# Reading a TPR surface: substitutions in a two-helix binding face

## The target and its site

What is the target? It is a MalT-like TPR region domain-containing protein from Burkholderia ubonensis, possibly one domain of it. TPR repeats are paired helices that often serve as protein-docking surfaces.

Target sequence: MRLCLQRGWLERAKETAAGLAALMPEQPPAPMGSFLETWASWCEVQARLDIATGRSDRAAERLDELKHTFARAGMKYLEARTSLLRALALEQANAHEAASAALEDALRYAQSNGMISSFVDEGEPSLRLLTRWTRDTPDRASIQRAFVDLTCSPRLVR

Where does the binder sit? It is a 64-residue minibinder whose helices 2 and 3 lie against the target's helices. The site mixes greasy residues (W9, L10, A13, A17, L20, L23, W42, V45, L49) with polar and charged ones (R12, T16, E37, T38, S41, E44, R48, E122).

Starting binder: MPTEKEKEKEKEEEPEEILEALEDLLKQIRKVAKNLSSPSSARKLNYLINKKIKVLIKFIRLIQ

Predicted starting complex, target first:
Amino acid sequence: MRLCLQRGWLERAKETAAGLAALMPEQPPAPMGSFLETWASWCEVQARLDIATGRSDRAAERLDELKHTFARAGMKYLEARTSLLRALALEQANAHEAASAALEDALRYAQSNGMISSFVDEGEPSLRLLTRWTRDTPDRASIQRAFVDLTCSPRLVR
Amino acid sequence: MPTEKEKEKEKEEEPEEILEALEDLLKQIRKVAKNLSSPSSARKLNYLINKKIKVLIKFIRLIQ
Repeated sequence: MRLCLQRGWLERAKETAAGLAALMPEQPPAPMGSFLETWASWCEVQARLDIATGRSDRAAERLDELKHTFARAGMKYLEARTSLLRALALEQANAHEAASAALEDALRYAQSNGMISSFVDEGEPSLRLLTRWTRDTPDRASIQRAFVDLTCSPRLVR
Repeated sequence: MPTEKEKEKEKEEEPEEILEALEDLLKQIRKVAKNLSSPSSARKLNYLINKKIKVLIKFIRLIQ
């Protein structure tokens, strides 16, 4: 019965988030002060609500715009983290090829910079995505094998 | 039933408690937004919005 309670809680989360919409610009602000971070976090909330309510296609579109904004601003860590969340949205939408491409973008940064906690924090969805990707692309997964094995370790996933 | 035990020692973050905090934050945000008069009130507004957003993300992850 978690699904019935979960649906009610999600609807209330959506309502209280909607109360912020009038305060947020529709376009990304110029990178100045802390308002870009606020706007980016708002975009993340909208994307996570879309994922949770079955609108993963729309979530992927929001996250592509956010990723592009971070790329233009030179914020490589945030760009990579956004690509991971976008990969999760695409996987839920069954766009597996696009999900793999977005995951590989995130892994490219993570392999060199130790972004393990971002994958662990996403929990089971990131584990399922990494498992499917490893199975489907064994040659590319072997290049990033050490990072993938560490991220999928039972000690970290538990 | 938890009605007779609302003040028991079993303290955990419950979804209903987080939702109450989120709704209270929204009320505070609306109040500050209607009375913007200074750079300090604008900074307070931004602080409250960021706080609500962080709690929202934690809540969405909790209930998935």

How should the verdicts be read? Structures and binding effects here are all computed, not measured. Each mutant is compared with the incumbent, the best design so far, and replaces it only if predicted better; otherwise its substitutions are dropped.

## L19E + I60A

In the starting binder, L19 on helix 2 touches the target's W9 and R12, while I60 on helix 3 covers R48 and L49. Is the L19E + I60A mutant predicted to be the better binder?

No, it is predicted to be much worse. The model finds no reliable placement, so there are no new contacts to read. Probably greasy contact is lost: E19 brings charge to W9, and A60 is much smaller than isoleucine.

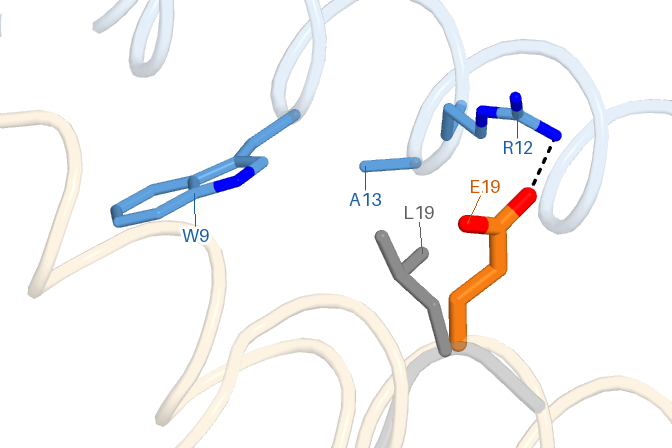
Close-up of L19E, with the old side chain in gray, the new one in orange and the target's W9, R12 and A13 in blue. Dashes in these pictures mark polar contacts in a single prediction; the text counts only contacts that most of the models share.

## L22F + Q64S

L22 on helix 2 rests on the target's T16. Q64, in the tail, hydrogen-bonds to R2 through its backbone. Is this pair beneficial, detrimental or neutral?

Detrimental, by a wide predicted margin. F22 keeps T16 and adds L20, but S64 only grazes Q6 and A52. Elsewhere, K52 loses its hydrogen bond to T16 and I49 loses M24. Perhaps the larger ring disturbs its neighbors, though the pair cannot be separated.

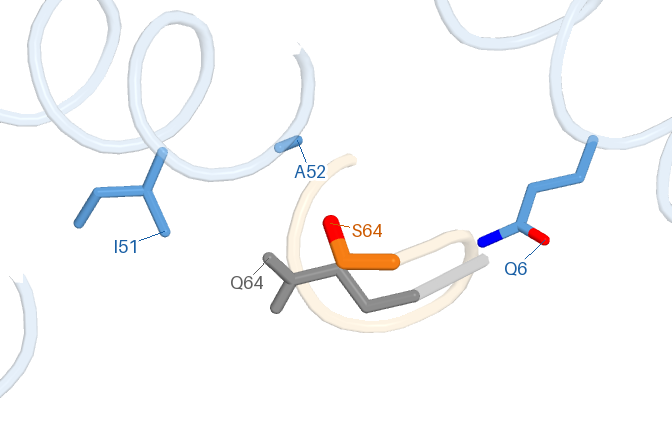
Close-up of Q64S beside the target's Q6, I51 and A52.

## L19I + I29E

L19 touches the target's W9 and R12; I29, also on helix 2, meets L20. How does the mutant fare against the incumbent?

It fares far worse, by prediction, and the model offers no trustworthy pose. A likely contributor is E29, which sets a charge against greasy L20. L19I is a gentler change of shape, and its share is unknown.

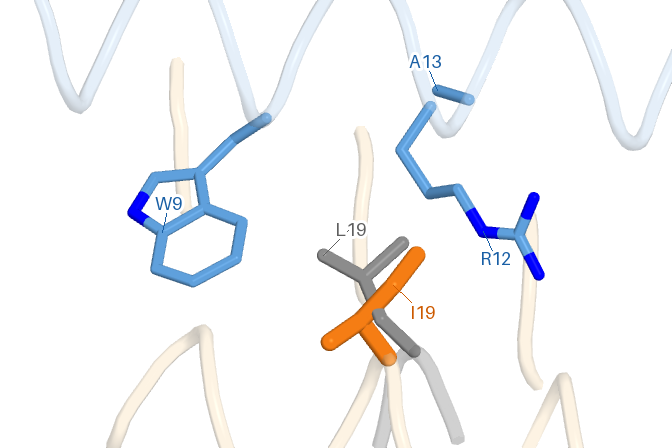
Close-up of L19I near the target's W9, R12 and A13.

## K52S + I63W

On helix 3, K52 hydrogen-bonds to the target's T16 and lies along T16 and L20. I63 touches W9 and L10, and its backbone bonds to Q6. Does K52S + I63W favor binding?

It strongly disfavors it, according to the prediction. S52 reaches only L20, and W63 holds no lasting contact. N46 also loses its hydrogen bond to T38. Serine is probably too short to replace lysine's reach, and tryptophan may be too bulky for I63's place.

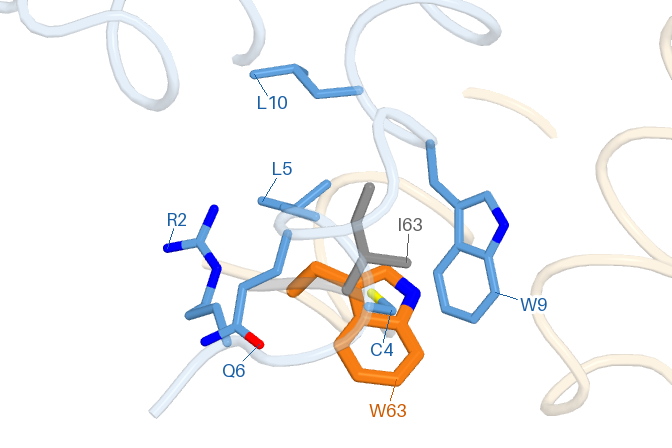
Close-up of I63W with the target's R2, C4, L5, Q6, W9 and L10.

## K52N + I60D

K52 again starts with its hydrogen bond to the target's T16 and its contact with L20, and I60 with R48 and L49. Is this mutant predicted to be the better binder?

No, it is predicted to be far worse, with no dependable pose. D60 would put a charge where isoleucine gives L49 a greasy partner, which may outweigh any attraction to R48. N52 is also shorter than lysine.

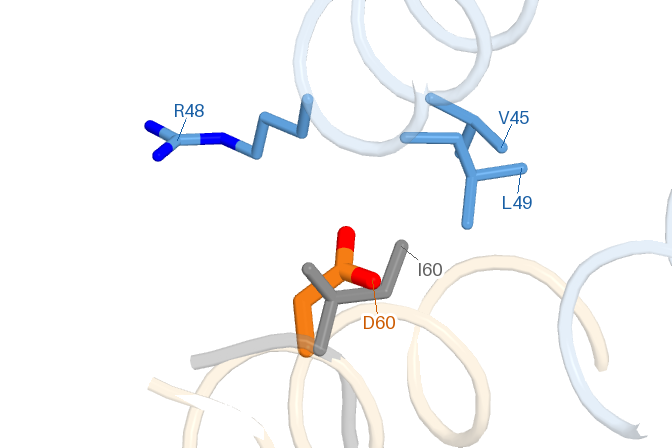
Close-up of I60D, laid onto the earlier design's pose, with the target's V45, R48 and L49.

## I29F + K52R + I63D

I29 meets the target's L20, K52 bonds to T16, and I63 sits on W9 and L10 with its backbone bonded to Q6. What label suits the trio?

Detrimental, and heavily so in the prediction. The model cannot place the mutant with confidence. D63 probably hurts by bringing a charge to the greasy W9 and L10, but the three substitutions are never tested apart.

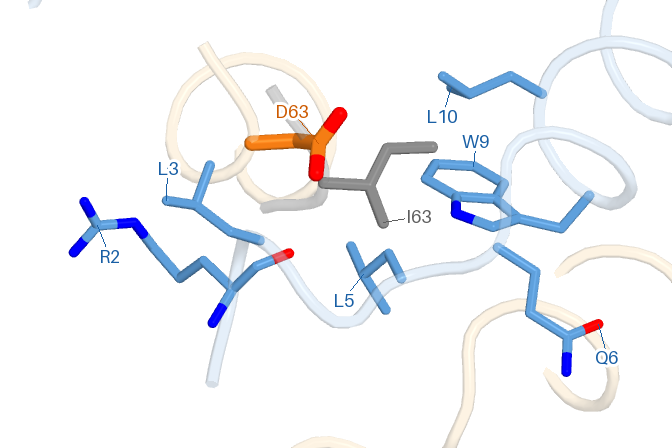
Close-up of I63D among the target's R2, L3, L5, Q6, W9 and L10.

## I60W + R61E

I60 covers the target's R48 and L49. R61 forms a salt bridge with E122, despite lying near the like-charged R48 and R81. How does the mutant compare with the incumbent?

Its predicted binding is far weaker, and no pose is reliable. R61E turns an attraction to E122 into a likely repulsion, while W60 adds considerable bulk. Either could contribute.

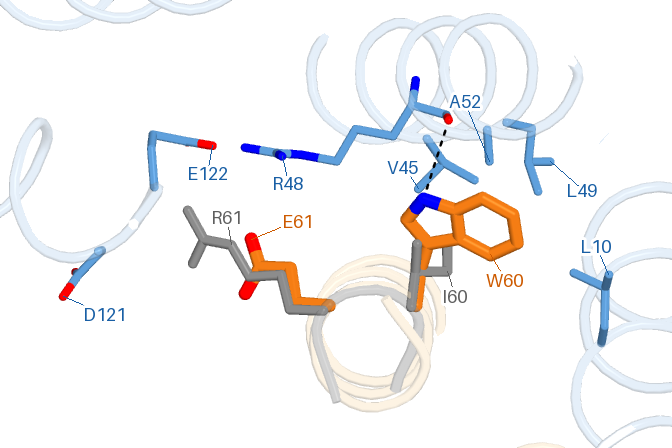
Close-up of I60W and R61E by the target's L10, V45, R48, L49, A52, D121 and E122.

## L22I + I60L

L22 rests on the target's T16, and I60 on R48 and L49. Both substitutions only rearrange a greasy side chain. Do they favor or disfavor binding?

They disfavor it, in the prediction, though less drastically than a lost pose would suggest. I22 keeps T16, and L60 keeps R48 and L49 while adding V45. K54 even gains a salt bridge with E37. Against that, K52 loses its hydrogen bond to T16 and I29 loses L20. The contacts alone do not settle why the balance is negative.

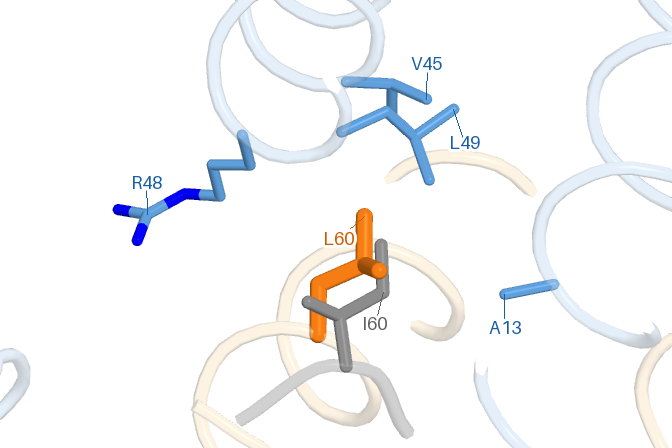
Close-up of I60L with the target's A13, V45, R48 and L49.

## I57N + F59M + R61K

All three lie on helix 3: I57 touches the target's E44 and V45, F59 touches W9 and A13, and R61 pairs with E122. Is the triple mutant predicted to bind better?

No, much worse is the prediction, again without a credible pose. N57 is polar where I57 meets V45, and M59 gives up an aromatic ring beside W9. R61K at least keeps the positive charge, but no single culprit can be named.

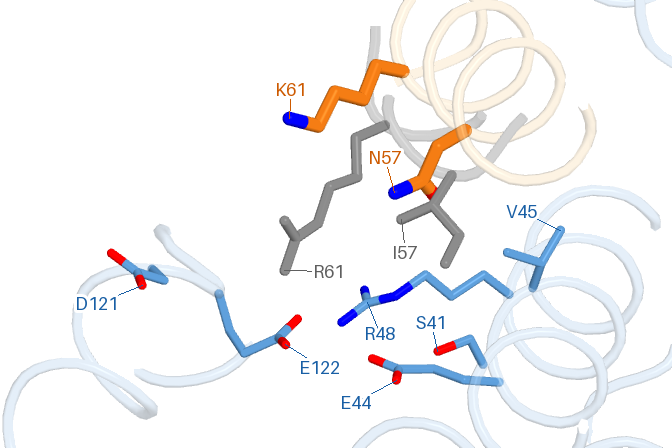
Close-up of R61K and I57N with the target's S41, E44, V45, R48, D121 and E122.

## N50H + I60L

N50 hydrogen-bonds to the target's T38, and I60 covers R48 and L49. Is the pair beneficial, detrimental or neutral?

Neutral, by prediction, so the incumbent stays. H50 still touches T38 but without the hydrogen bond, and L60 keeps both of isoleucine's partners. Leucine and isoleucine are similar in size and greasiness, which probably explains why position 60 tolerates the swap here.

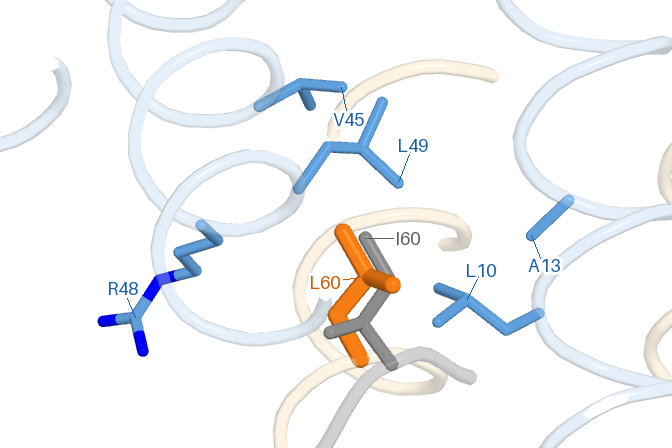
Close-up of I60L with the target's L10, A13, V45, R48 and L49.

## E16G + K52A + I63S

E16 makes only slight contact with the target's W9. K52 bonds to T16 and touches L20; I63 covers W9 and L10. How does the mutant fare?

It fares worse in the prediction. G16 and A52 hold no steady contact, and S63 merely brushes Q6, W9 and L10. Smaller side chains probably leave the surface less well covered, despite new contacts from L26, N46 and L56.

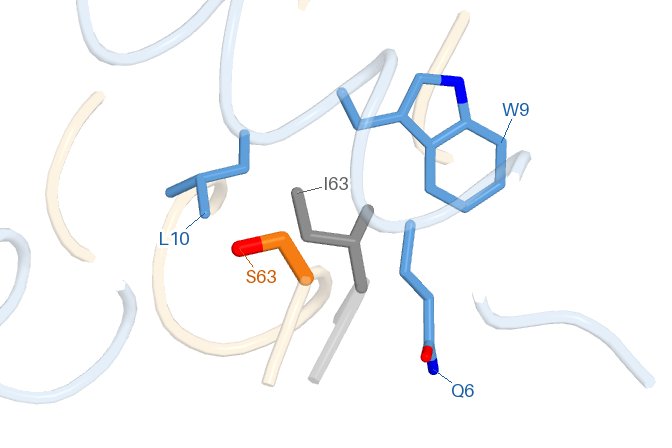
Close-up of I63S by the target's Q6, W9 and L10.

## N50F + K54Q

N50 bonds to the target's T38, and K54 has no steady partner. Does this mutant favor binding?

It does, the prediction says, and it becomes the new incumbent. F50 spreads over E37, T38 and S41, while Q54 hydrogen-bonds to S41. N46 also reaches F35. The broad ring probably covers more surface than asparagine, though Q54 may share the credit.

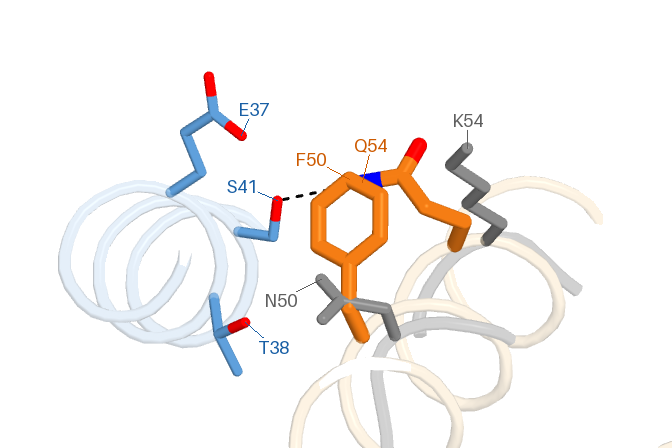
Close-up of N50F and K54Q with the target's E37, T38 and S41.

## I49L + I53F

In the new incumbent, I49 touches the target's L23, and I53 touches L20, M24, S41 and W42. Is the I49L + I53F mutant the better binder?

Yes, it is predicted better, and both substitutions carry forward. L49 now meets L20 and M24; F53 keeps its partners and adds T38 and V45. L22 loses T16. The larger aromatic side chain plausibly fills more of this mostly greasy patch.

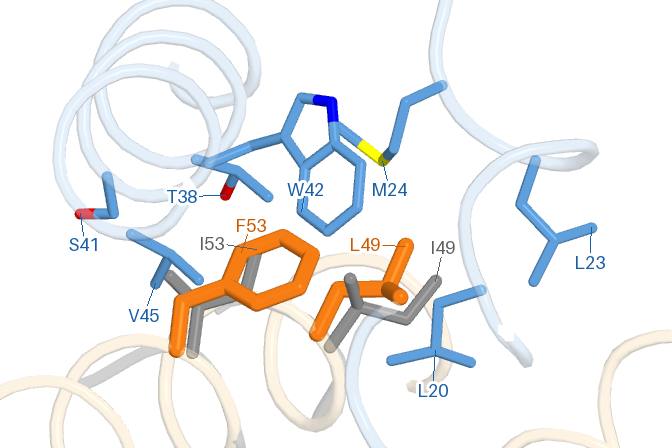
Close-up of I53F and I49L with the target's L20, L23, M24, T38, S41, W42 and V45.

## R30V + L49A + F53T

R30 only grazes the target's G19. L49 touches L20 and M24, and F53 spans L20, M24, T38, S41, W42 and V45. What label fits?

Neutral, in the prediction, so none of the three is kept. V30 makes no steady contact and A49 very little. T53 retains S41, W42 and V45 and hydrogen-bonds to S41. That polar bond and contacts regained elsewhere, such as L22 with T16, may offset the lost greasy cover.

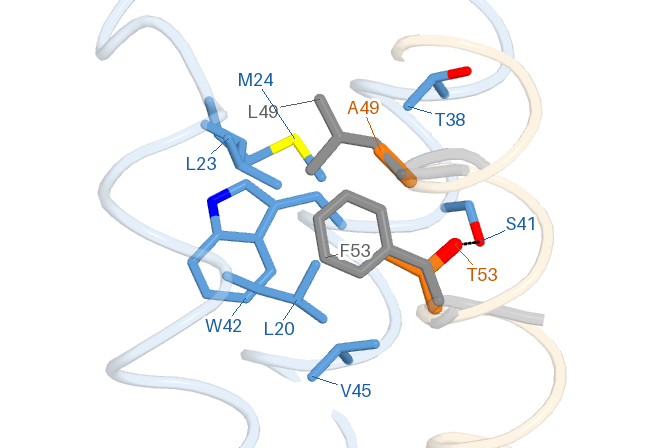
Close-up of F53T and L49A with the target's L20, L23, M24, T38, S41, W42 and V45.

## L19V + L56T

L19 now touches only the target's R12. L56 on helix 3 nestles against A13, T16, A17 and V45. How does the mutant compare?

Far worse, by prediction, with no pose to trust. V19 is smaller than leucine, and T56 is more polar amid largely greasy neighbors. Both probably weaken cover, in unknown proportions.

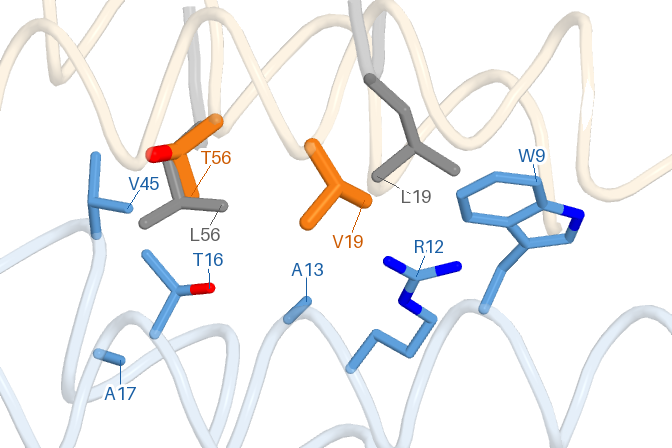
Close-up of L56T and L19V with the target's W9, R12, A13, T16, A17 and V45.

## M1H + L19F + F50W

M1 has no steady partner, L19 touches the target's R12, and F50 touches E37 and T38. Does this trio favor or disfavor binding?

It favors binding, according to the prediction, and becomes the incumbent. F19 now reaches W9, R12 and T16. W50 keeps E37 and T38, and H1 still touches nothing steadily. E16 meets W9, and E23 hydrogen-bonds to T16. An aromatic ring beside W9 is a likely help, but the trio is untested in parts.

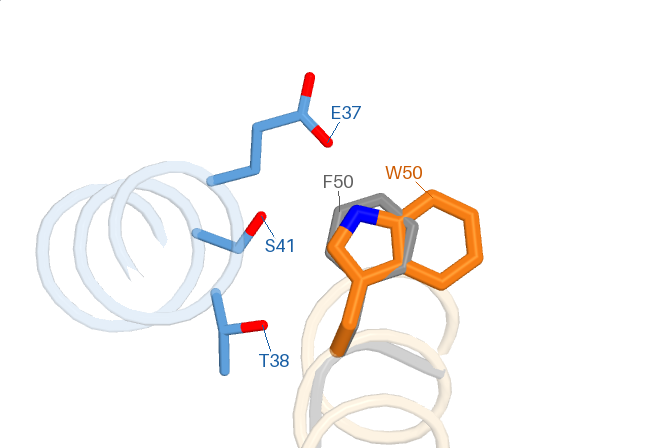
Close-up of F50W with the target's E37, T38 and S41.

## Q54Y + F59I

Q54 hydrogen-bonds to the target's S41, and F59 touches W9 and A13. Is this mutant predicted to be the better binder?

No, it is predicted to be far worse, and its placement is uncertain. I59 lacks the ring that F59 sets beside W9, while Y54 is much bulkier than glutamine. Either change may matter.

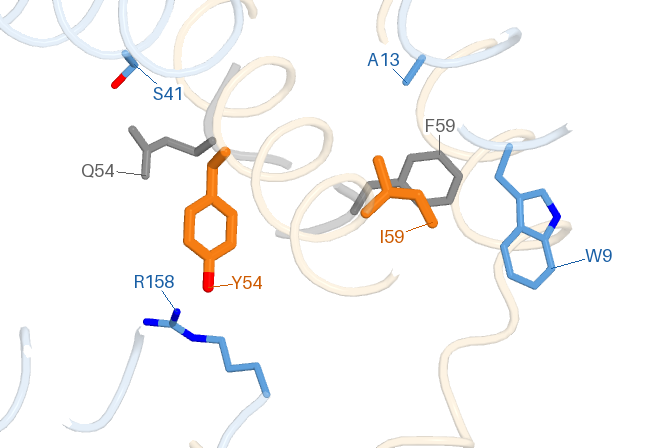
Close-up of F59I and Q54Y with the target's W9, A13, S41 and R158.

## F19Y + L56K

F19 touches the target's W9, R12 and T16; L56 touches A13, A17 and V45. Is the pair beneficial, detrimental or neutral?

Detrimental, with a large predicted loss and no reliable pose. K56 would bring a charge among small greasy residues, a likely problem. F19Y adds only a hydroxyl, and its own effect stays hidden.

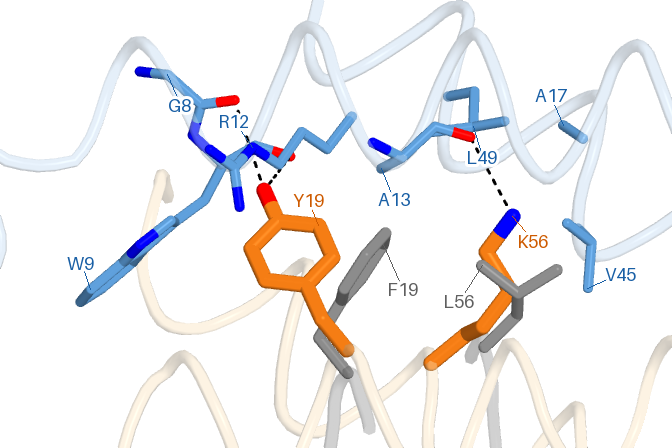
Close-up of F19Y and L56K with the target's G8, W9, R12, A13, A17, V45 and L49.

## The final design

Which design stands at the end? The incumbent from M1H + L19F + F50W does. Relative to the start it carries M1H, L19F, I49L, N50W, I53F and K54Q, and it is predicted to bind far better, with a confidently modelled interface.

Final binder: HPTEKEKEKEKEEEPEEIFEALEDLLKQIRKVAKNLSSPSSARKLNYLLWKKFQVLIKFIRLIQ

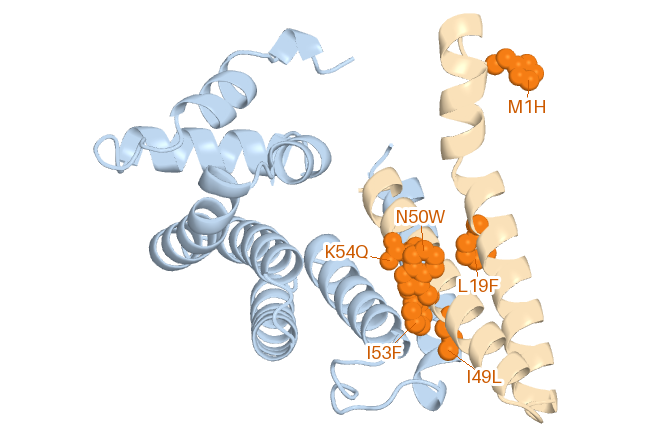
The whole final complex, with the target in pale blue, the binder in pale orange and the side chains that differ from the start as orange spheres.

## What this target wants from a binder

Which positions carry the interface? On helix 2, position 19 faces the target's W9, R12 and T16. The predictions favor phenylalanine there; every mutant with E, I, V or Y fares much worse, always alongside another substitution.

On helix 3, positions 49, 50 and 53 cover the stretch from L20 and M24 to E37, T38 and V45. Leucine at 49 and aromatics at 50 and 53 appear in the improved designs, although T53 with A49 and V30 comes out even. Q54 adds a polar link to S41.

What belongs nearer W9 and V45? The final design keeps greasy L56, I57, I60 and I63, plus aromatic F59. Leucine at 60 is neutral in one pairing and worse in another, while A, D and W accompany large losses. K52 and R61 supply polar or charged contacts, and every replacement tried at either sits in a losing mutant.

What should be avoided? The predictions advise against charge on the greasy patches and against shrinking side chains that cover them, though A49 shows that a smaller one can sometimes be offset. Because every mutant combines substitutions, these are leanings, not isolated effects.